Interviewer: The target is the anti-sigma factor antagonist from Micromonospora globispora, possibly one domain of it: MGQSSDRFHVEMSVGDLVVDVRAVGEVDIATVGSFRAALWAAPARPVLRVDLSGVRVLSAAGVRALVAAHLRVRARGGELELVDPDPVVARVLRATGLQRVMPVRQSALAGELVPA

The starting minibinder is: QDDKEDLGILIFNVFAEELKENVEDDEEIAEVIERFEEKGDKISAEAFYDLFEKFFEEKIEEYIDDISEEEFEKILLNAFKKVLKKMLKKLEQ

Modelled complex:
Amino acid sequence: MGQSSDRFHVEMSVGDLVVDVRAVGEVDIATVGSFRAALWAAPARPVLRVDLSGVRVLSAAGVRALVAAHLRVRARGGELELVDPDPVVARVLRATGLQRVMPVRQSALAGELVPA
Amino acid sequence: QDDKEDLGILIFNVFAEELKENVEDDEEIAEVIERFEEKGDKISAEAFYDLFEKFFEEKIEEYIDDISEEEFEKILLNAFKKVLKKMLKKLEQ
């Protein structure tokens, strides 16, 4: 499903309660298709966790993909959460308002979900 | 309330920007977005979201597990376009 490339790849781990999707590299108009496909392929679980720790660039296309994924996950009864954005990506999440719509966590701070 | 307003603002910002980046595919929609941005402070984000949710739910409720990724995104974009046209029509009255 995911394709490894110099600019972007995705890894998925499916648990009973959580699907972990780890994005690595640059998410922009050229790479967002792989990101969307991985989010779509995630089976329904109470939580879809999107690990952003490897993301260097999150463009408007990436933000839109996360919004679409959020709406789909809600329609299926689950919750999408974002994990470990670096400071640059965290600024994008804040400027777009994504953190007001879906949980954003830093796992290094005890691994707990921070209430919005 | 606040969640609907936040989601409405987010949906507008991300889909409007996407459509502007792809204006060559639909010049009518690009013009609608530009007019909306020039006039649009008078339309509440909650009212926008309520209309979006109506159009979205009418299309998605029966088929969420059966539609493709491409069809789902098309439904979202079409709902956005319908809301824009409806709200712009009210502004032009």

Designer: All structures and binding effects here come from computational prediction, not laboratory measurement.

Interviewer: Would the binder bind better or worse after F72→N with E73→D?

Designer: Far worse, the prediction says. In binder helix 4, F72 lies against target W40, A68, L71 and R72, while E73 pairs with target R36 and R64. Both replacements are shorter, and asparagine is polar. No reliable complex emerges, and the blame can't be divided.

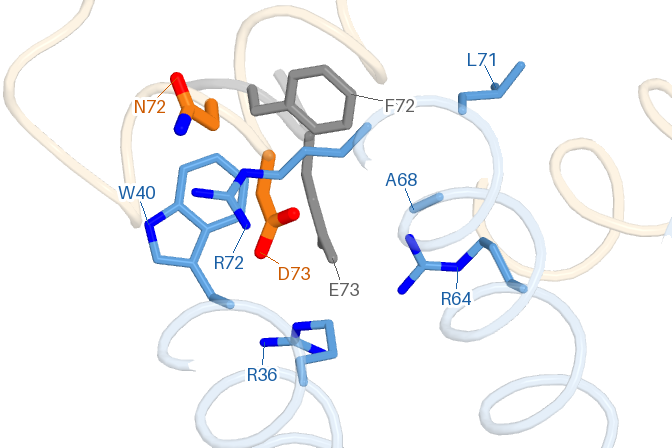
F72→N and E73→D overlaid on the baseline pose near target R36, W40, R64 and L71, with old side chains gray, new ones orange and target residues blue. Only one of the repeated predictions is pictured each time, with dashes for its possible hydrogen bonds; the discussion ignores those that don't recur across predictions.

Interviewer: Is E73→A a stronger or weaker binder than the baseline?

Designer: Much weaker, as modelled, with no dependable pose. Alanine cannot form salt bridges, so the glutamate's pairing with the target arginines probably helps anchor this design.

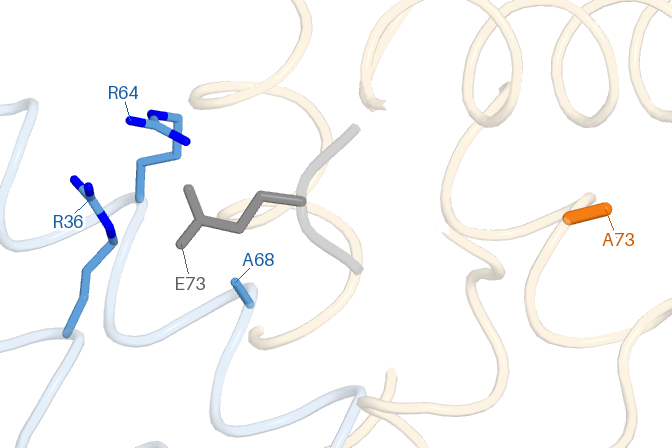
E73→A overlaid on the baseline pose near target R36 and R64.

Interviewer: How does E73→K affect the favourability of binding?

Designer: The predicted favourability drops sharply, and the binder's placement becomes uncertain. Lysine gives up the same salt bridges and would bring positive charge toward target R36 and R64.

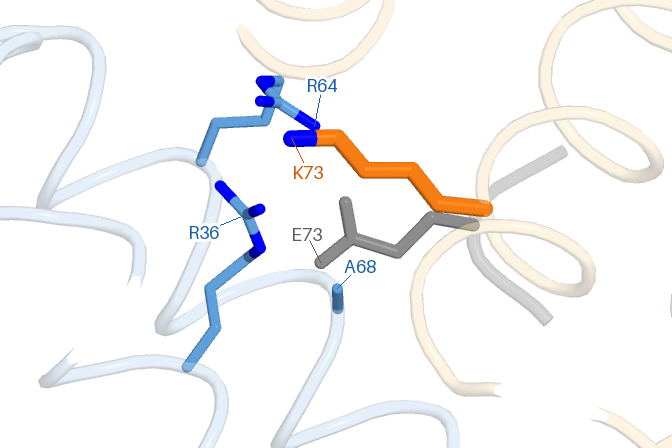
E73→K overlaid on the baseline pose near target R36 and R64.

Interviewer: Does the variant with E69→K and L76→F lose affinity?

Designer: Yes, a great deal of predicted affinity. In helix 4, E69 pairs with target R36 and touches W40, while L76 meets target A68 and L71. Charge reversal or added bulk could be responsible, but there is no trustworthy pose to inspect.

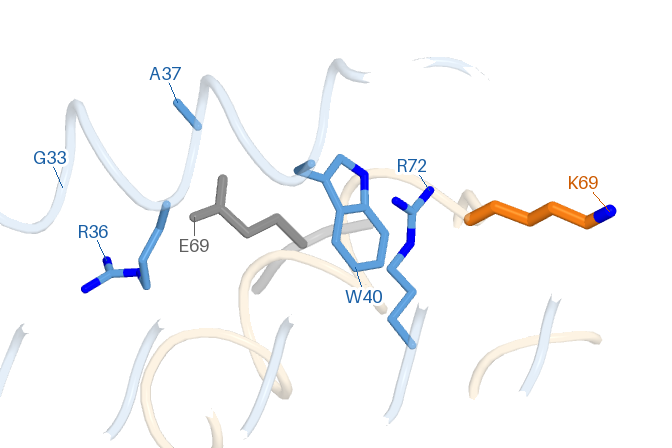
E69→K overlaid on the baseline pose near target R36 and W40.

Interviewer: Which way does binding move with F72→Y?

Designer: Strongly upward in the prediction, making this the baseline. The ring stays against target W40, A68 and R72, and tyrosine adds hydrogen bonds to the backbone of A68 and R72, the likely source of the gain. Binder F56 now reaches target L71 as Y72 and L76 leave it, and E73 loses its bridge to R36.

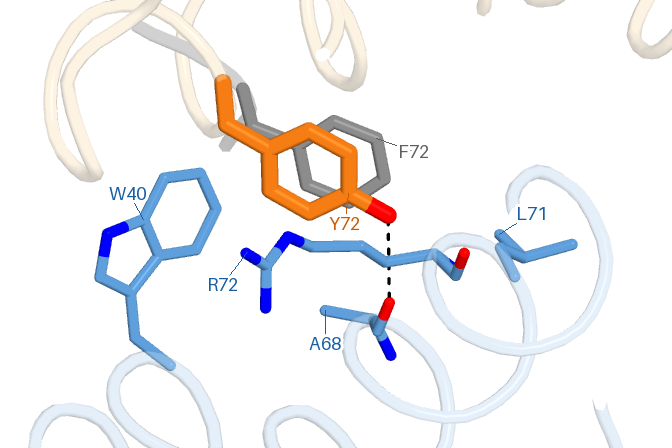
F72→Y beside target W40, A68, L71 and R72.

Interviewer: Better or worse after E69→A?

Designer: Worse, according to the model. Alanine touches target R36 and W40 but can't keep the salt bridge. Binder E73 pairs with R36 instead, while F56 leaves target L71. A longer, polar side chain may suit this spot better.

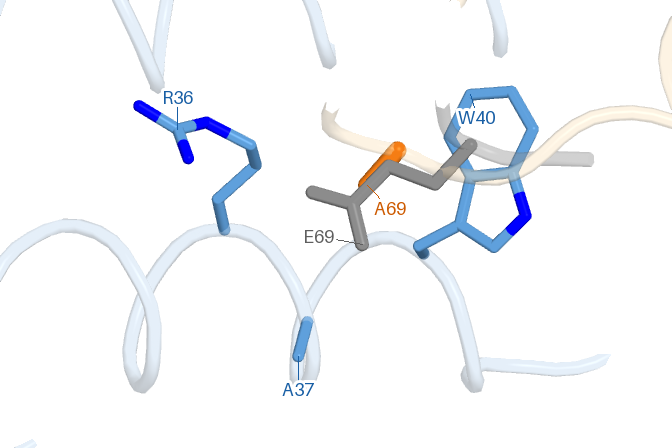
E69→A beside target R36, A37 and W40.

Interviewer: Is D6→P stronger or weaker?

Designer: It is predicted to be far weaker, with no convincing arrangement on the target. D6, in binder helix 1, forms a salt bridge with target R100. Proline removes the charge and may also distort the helix.

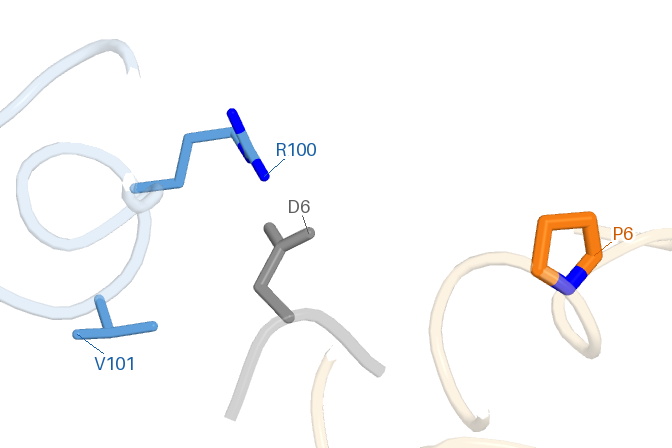
D6→P overlaid on the baseline pose near target R100 and V101.

Interviewer: What does Y49→E do to favourability?

Designer: The computed favourability falls steeply. Y49, in binder helix 3, hydrogen-bonds to target R74. Glutamate could in principle pair with arginine, yet no reliable pose appears. Perhaps the ring's reach or its support of the fold matters.

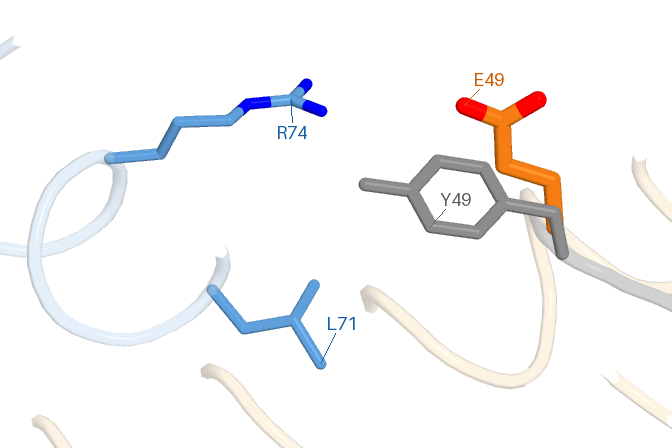
Y49→E overlaid on the baseline pose near target L71 and R74.

Interviewer: Is affinity lost with E18→T and E73→R?

Designer: Yes, the expected loss is large. Both glutamates pair with target R64 in the baseline. T18, in helix 1, offers only a hydrogen bond there, R73 sits near the like-charged target R36, and the binder shifts. Both mutations plausibly weaken the charge match.

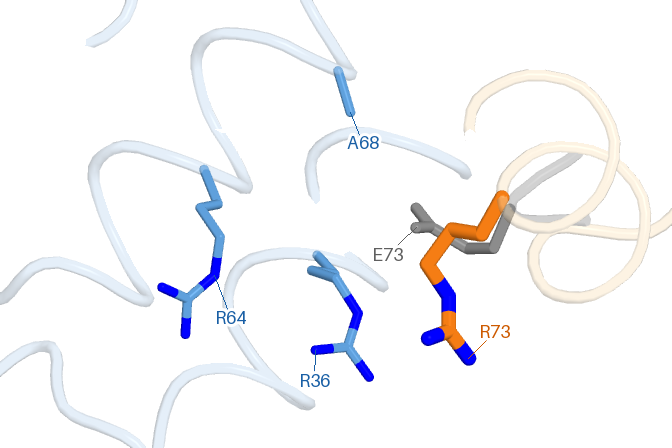
E73→R beside target R36, R64 and A68.

Interviewer: Which direction does binding take with E69→K alone?

Designer: Steeply downward, in the model, which finds no dependable complex. Lysine replaces the salt bridge to target R36 with probable repulsion, apparently more costly than simply removing the charge with alanine.

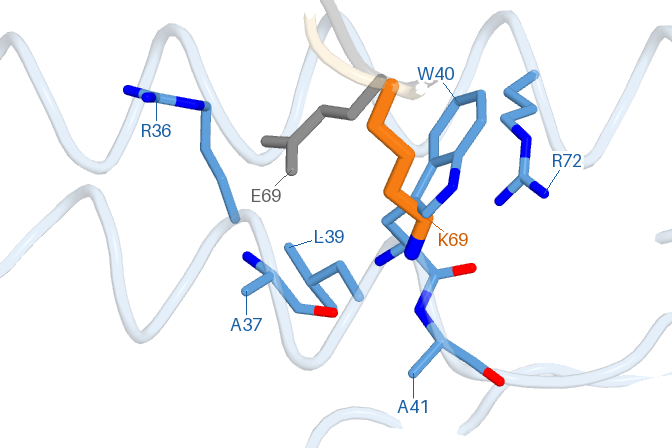
E69→K overlaid on the baseline pose near target R36, W40 and R72.

Interviewer: Would L7→Y with I67→M bind better or worse?

Designer: Much worse, by prediction. Position 7, in helix 1, leaves target V101 for R94 and A95, and loop residue 67 now only grazes target W40. The binder shifts, and D6 loses its bridge to target R100. Tyrosine may fit poorly, though neither mutation is isolated.

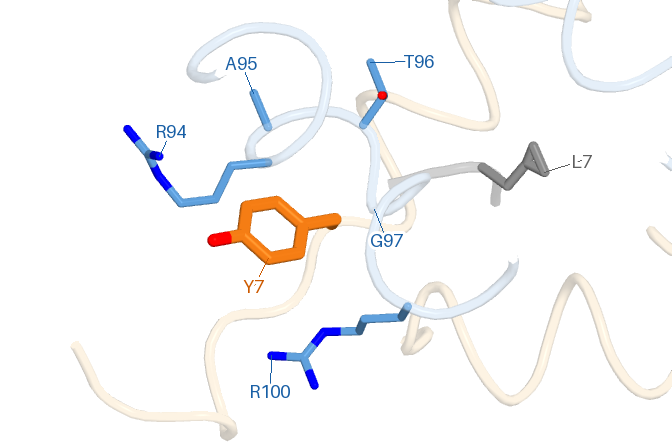
L7→Y near target R94, A95 and R100, with the old binder overlaid on the new pose.

Interviewer: Stronger or weaker with F52→K and L77→P?

Designer: Far weaker, as computed, and the placement is unresolved. F52, in helix 3, rests against target L71, a hydrophobic partner ill suited to lysine. L77 only brushes target R64, but proline could disrupt helix 4.

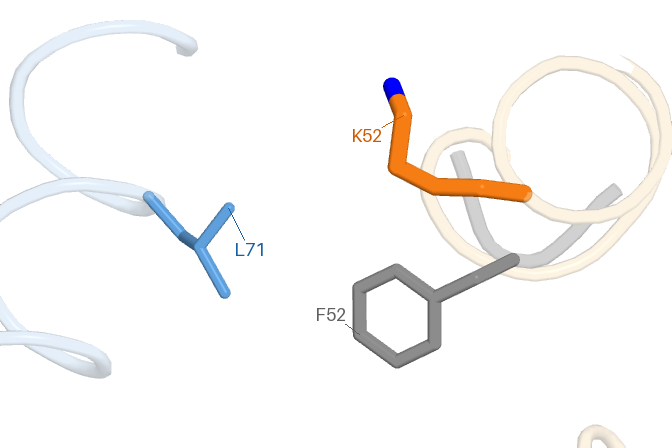
F52→K overlaid on the baseline pose near target L71.

Interviewer: How do I67→M and Y72→S affect favourability?

Designer: It drops greatly in the prediction, leaving no credible pose. Both original residues touch target W40. Serine keeps a hydroxyl but lacks tyrosine's ring and reach toward the target backbone. That seems the likelier cause, though methionine may contribute.

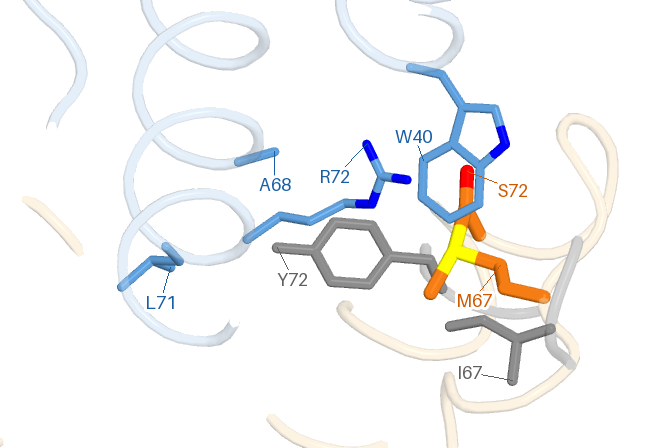
Y72→S and I67→M overlaid on the baseline pose near target W40, A68 and R72.

Interviewer: Does F15→E with S68→F cost affinity?

Designer: Yes, heavily, the model suggests. F15, in helix 1, lies along target R64, and loop residue S68 skims target W40. Both replacements sound compatible with those partners, yet no reliable complex forms. The contacts don't explain it.

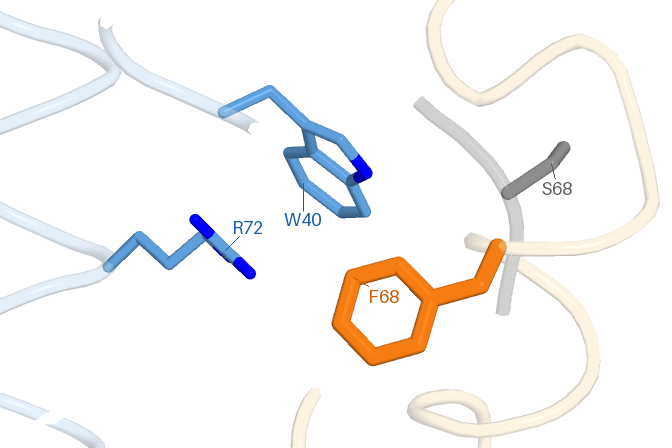
S68→F overlaid on the baseline pose near target W40 and R72.

Interviewer: Where does binding go with E53→D and E73→P?

Designer: Far down, in the prediction, with the pose in doubt. E53, in helix 3, has only marginal contact with target R74. Proline at 73 removes the bridge to target R64 and may kink helix 4, making it the likelier culprit.

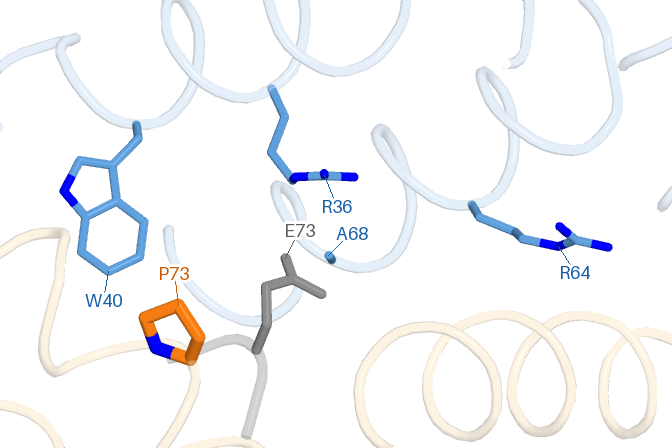
E73→P near target R36, W40 and R64.

Interviewer: Better or worse after L7→M with E69→Q?

Designer: Better, as predicted, so it becomes the baseline. Flexible methionine keeps target V101 and also reaches H70 and L71. Glutamine stays against target W40 without the bridge to R36, so that bridge appears dispensable here. Binder D65 gains a salt bridge to target R76, while Y49 loses its hydrogen bond to R74. Neither mutation can take sole credit.

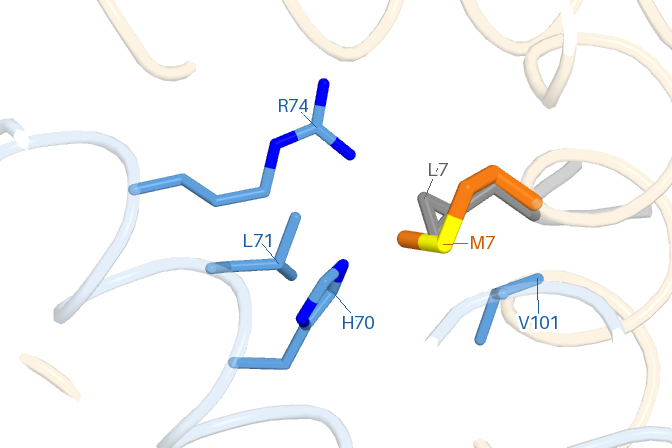
L7→M beside target H70, L71, R74 and V101.

Interviewer: Is D3→Y with L10→I stronger or weaker?

Designer: Stronger in the model, and both helix 1 mutations carry forward. D3 hardly reaches target R100, whereas Y3 lies against target H70, R74 and V101 and hydrogen-bonds to H70 and R74. Isoleucine keeps target L98 and V101, trading V67 for G97. Tyrosine's new contacts are a plausible reason, but its effect isn't isolated.

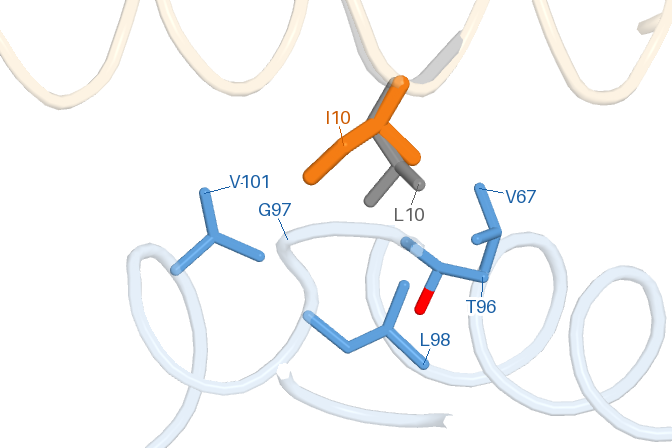
L10→I beside target V67, G97, L98 and V101.

Interviewer: How does L76→F alone affect favourability?

Designer: The modelled favourability falls sharply. Leucine sits against target A68, while phenylalanine meets V67 and L71 instead. Binder V14 and F15 gain contacts, but E21 loses its salt bridge to target R64. The larger ring may unsettle the fit between the helices.

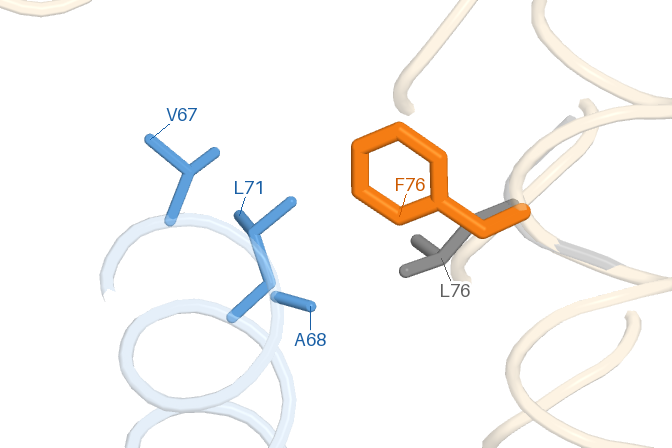
L76→F beside target V67, A68 and L71.

Interviewer: Which design comes out best overall?

Designer: The one carrying D3→Y, L7→M, L10→I, E69→Q and F72→Y. It is predicted to bind far better than the start, with a confidently modelled interface: QDYKEDMGIIIFNVFAEELKENVEDDEEIAEVIERFEEKGDKISAEAFYDLFEKFFEEKIEEYIDDISQEEYEKILLNAFKKVLKKMLKKLEQ

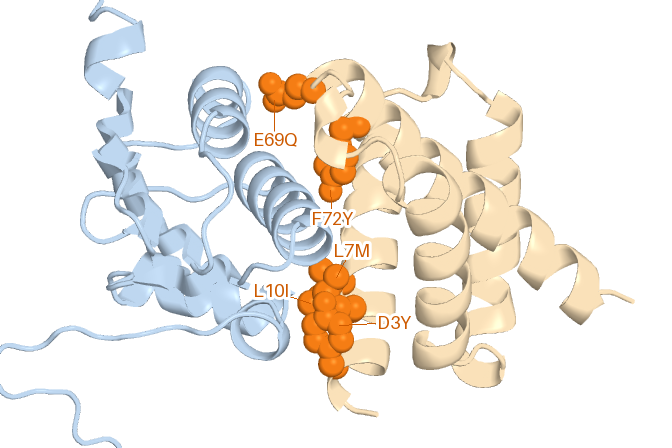
The final complex, with the target pale blue, the binder pale orange and side chains changed from the start as orange spheres.

Interviewer: What does this target want from a binder?

Designer: The predictions favor a hydrophobic core of contacts, edged with hydrogen bonds and acidic side chains. Tyrosine at binder position 72 has the clearest support, covering target W40 and bonding to the backbone of A68 and R72. The best design also places Y3 against target H70 and R74, M7 and I10 around V101, F52 and F56 on L71, and Q69 on W40. Binder D6, E18, E21 and D65 supply negative charge for target R100, R64 and R76.

The predictions also favor keeping Y49, L76 and E73, although E73 is not among the final design's main contacts. They argue against positive charge at 69 or 73, a bulky ring at 76 and proline in the contacting helices, and, less directly, against small polar residues at 72.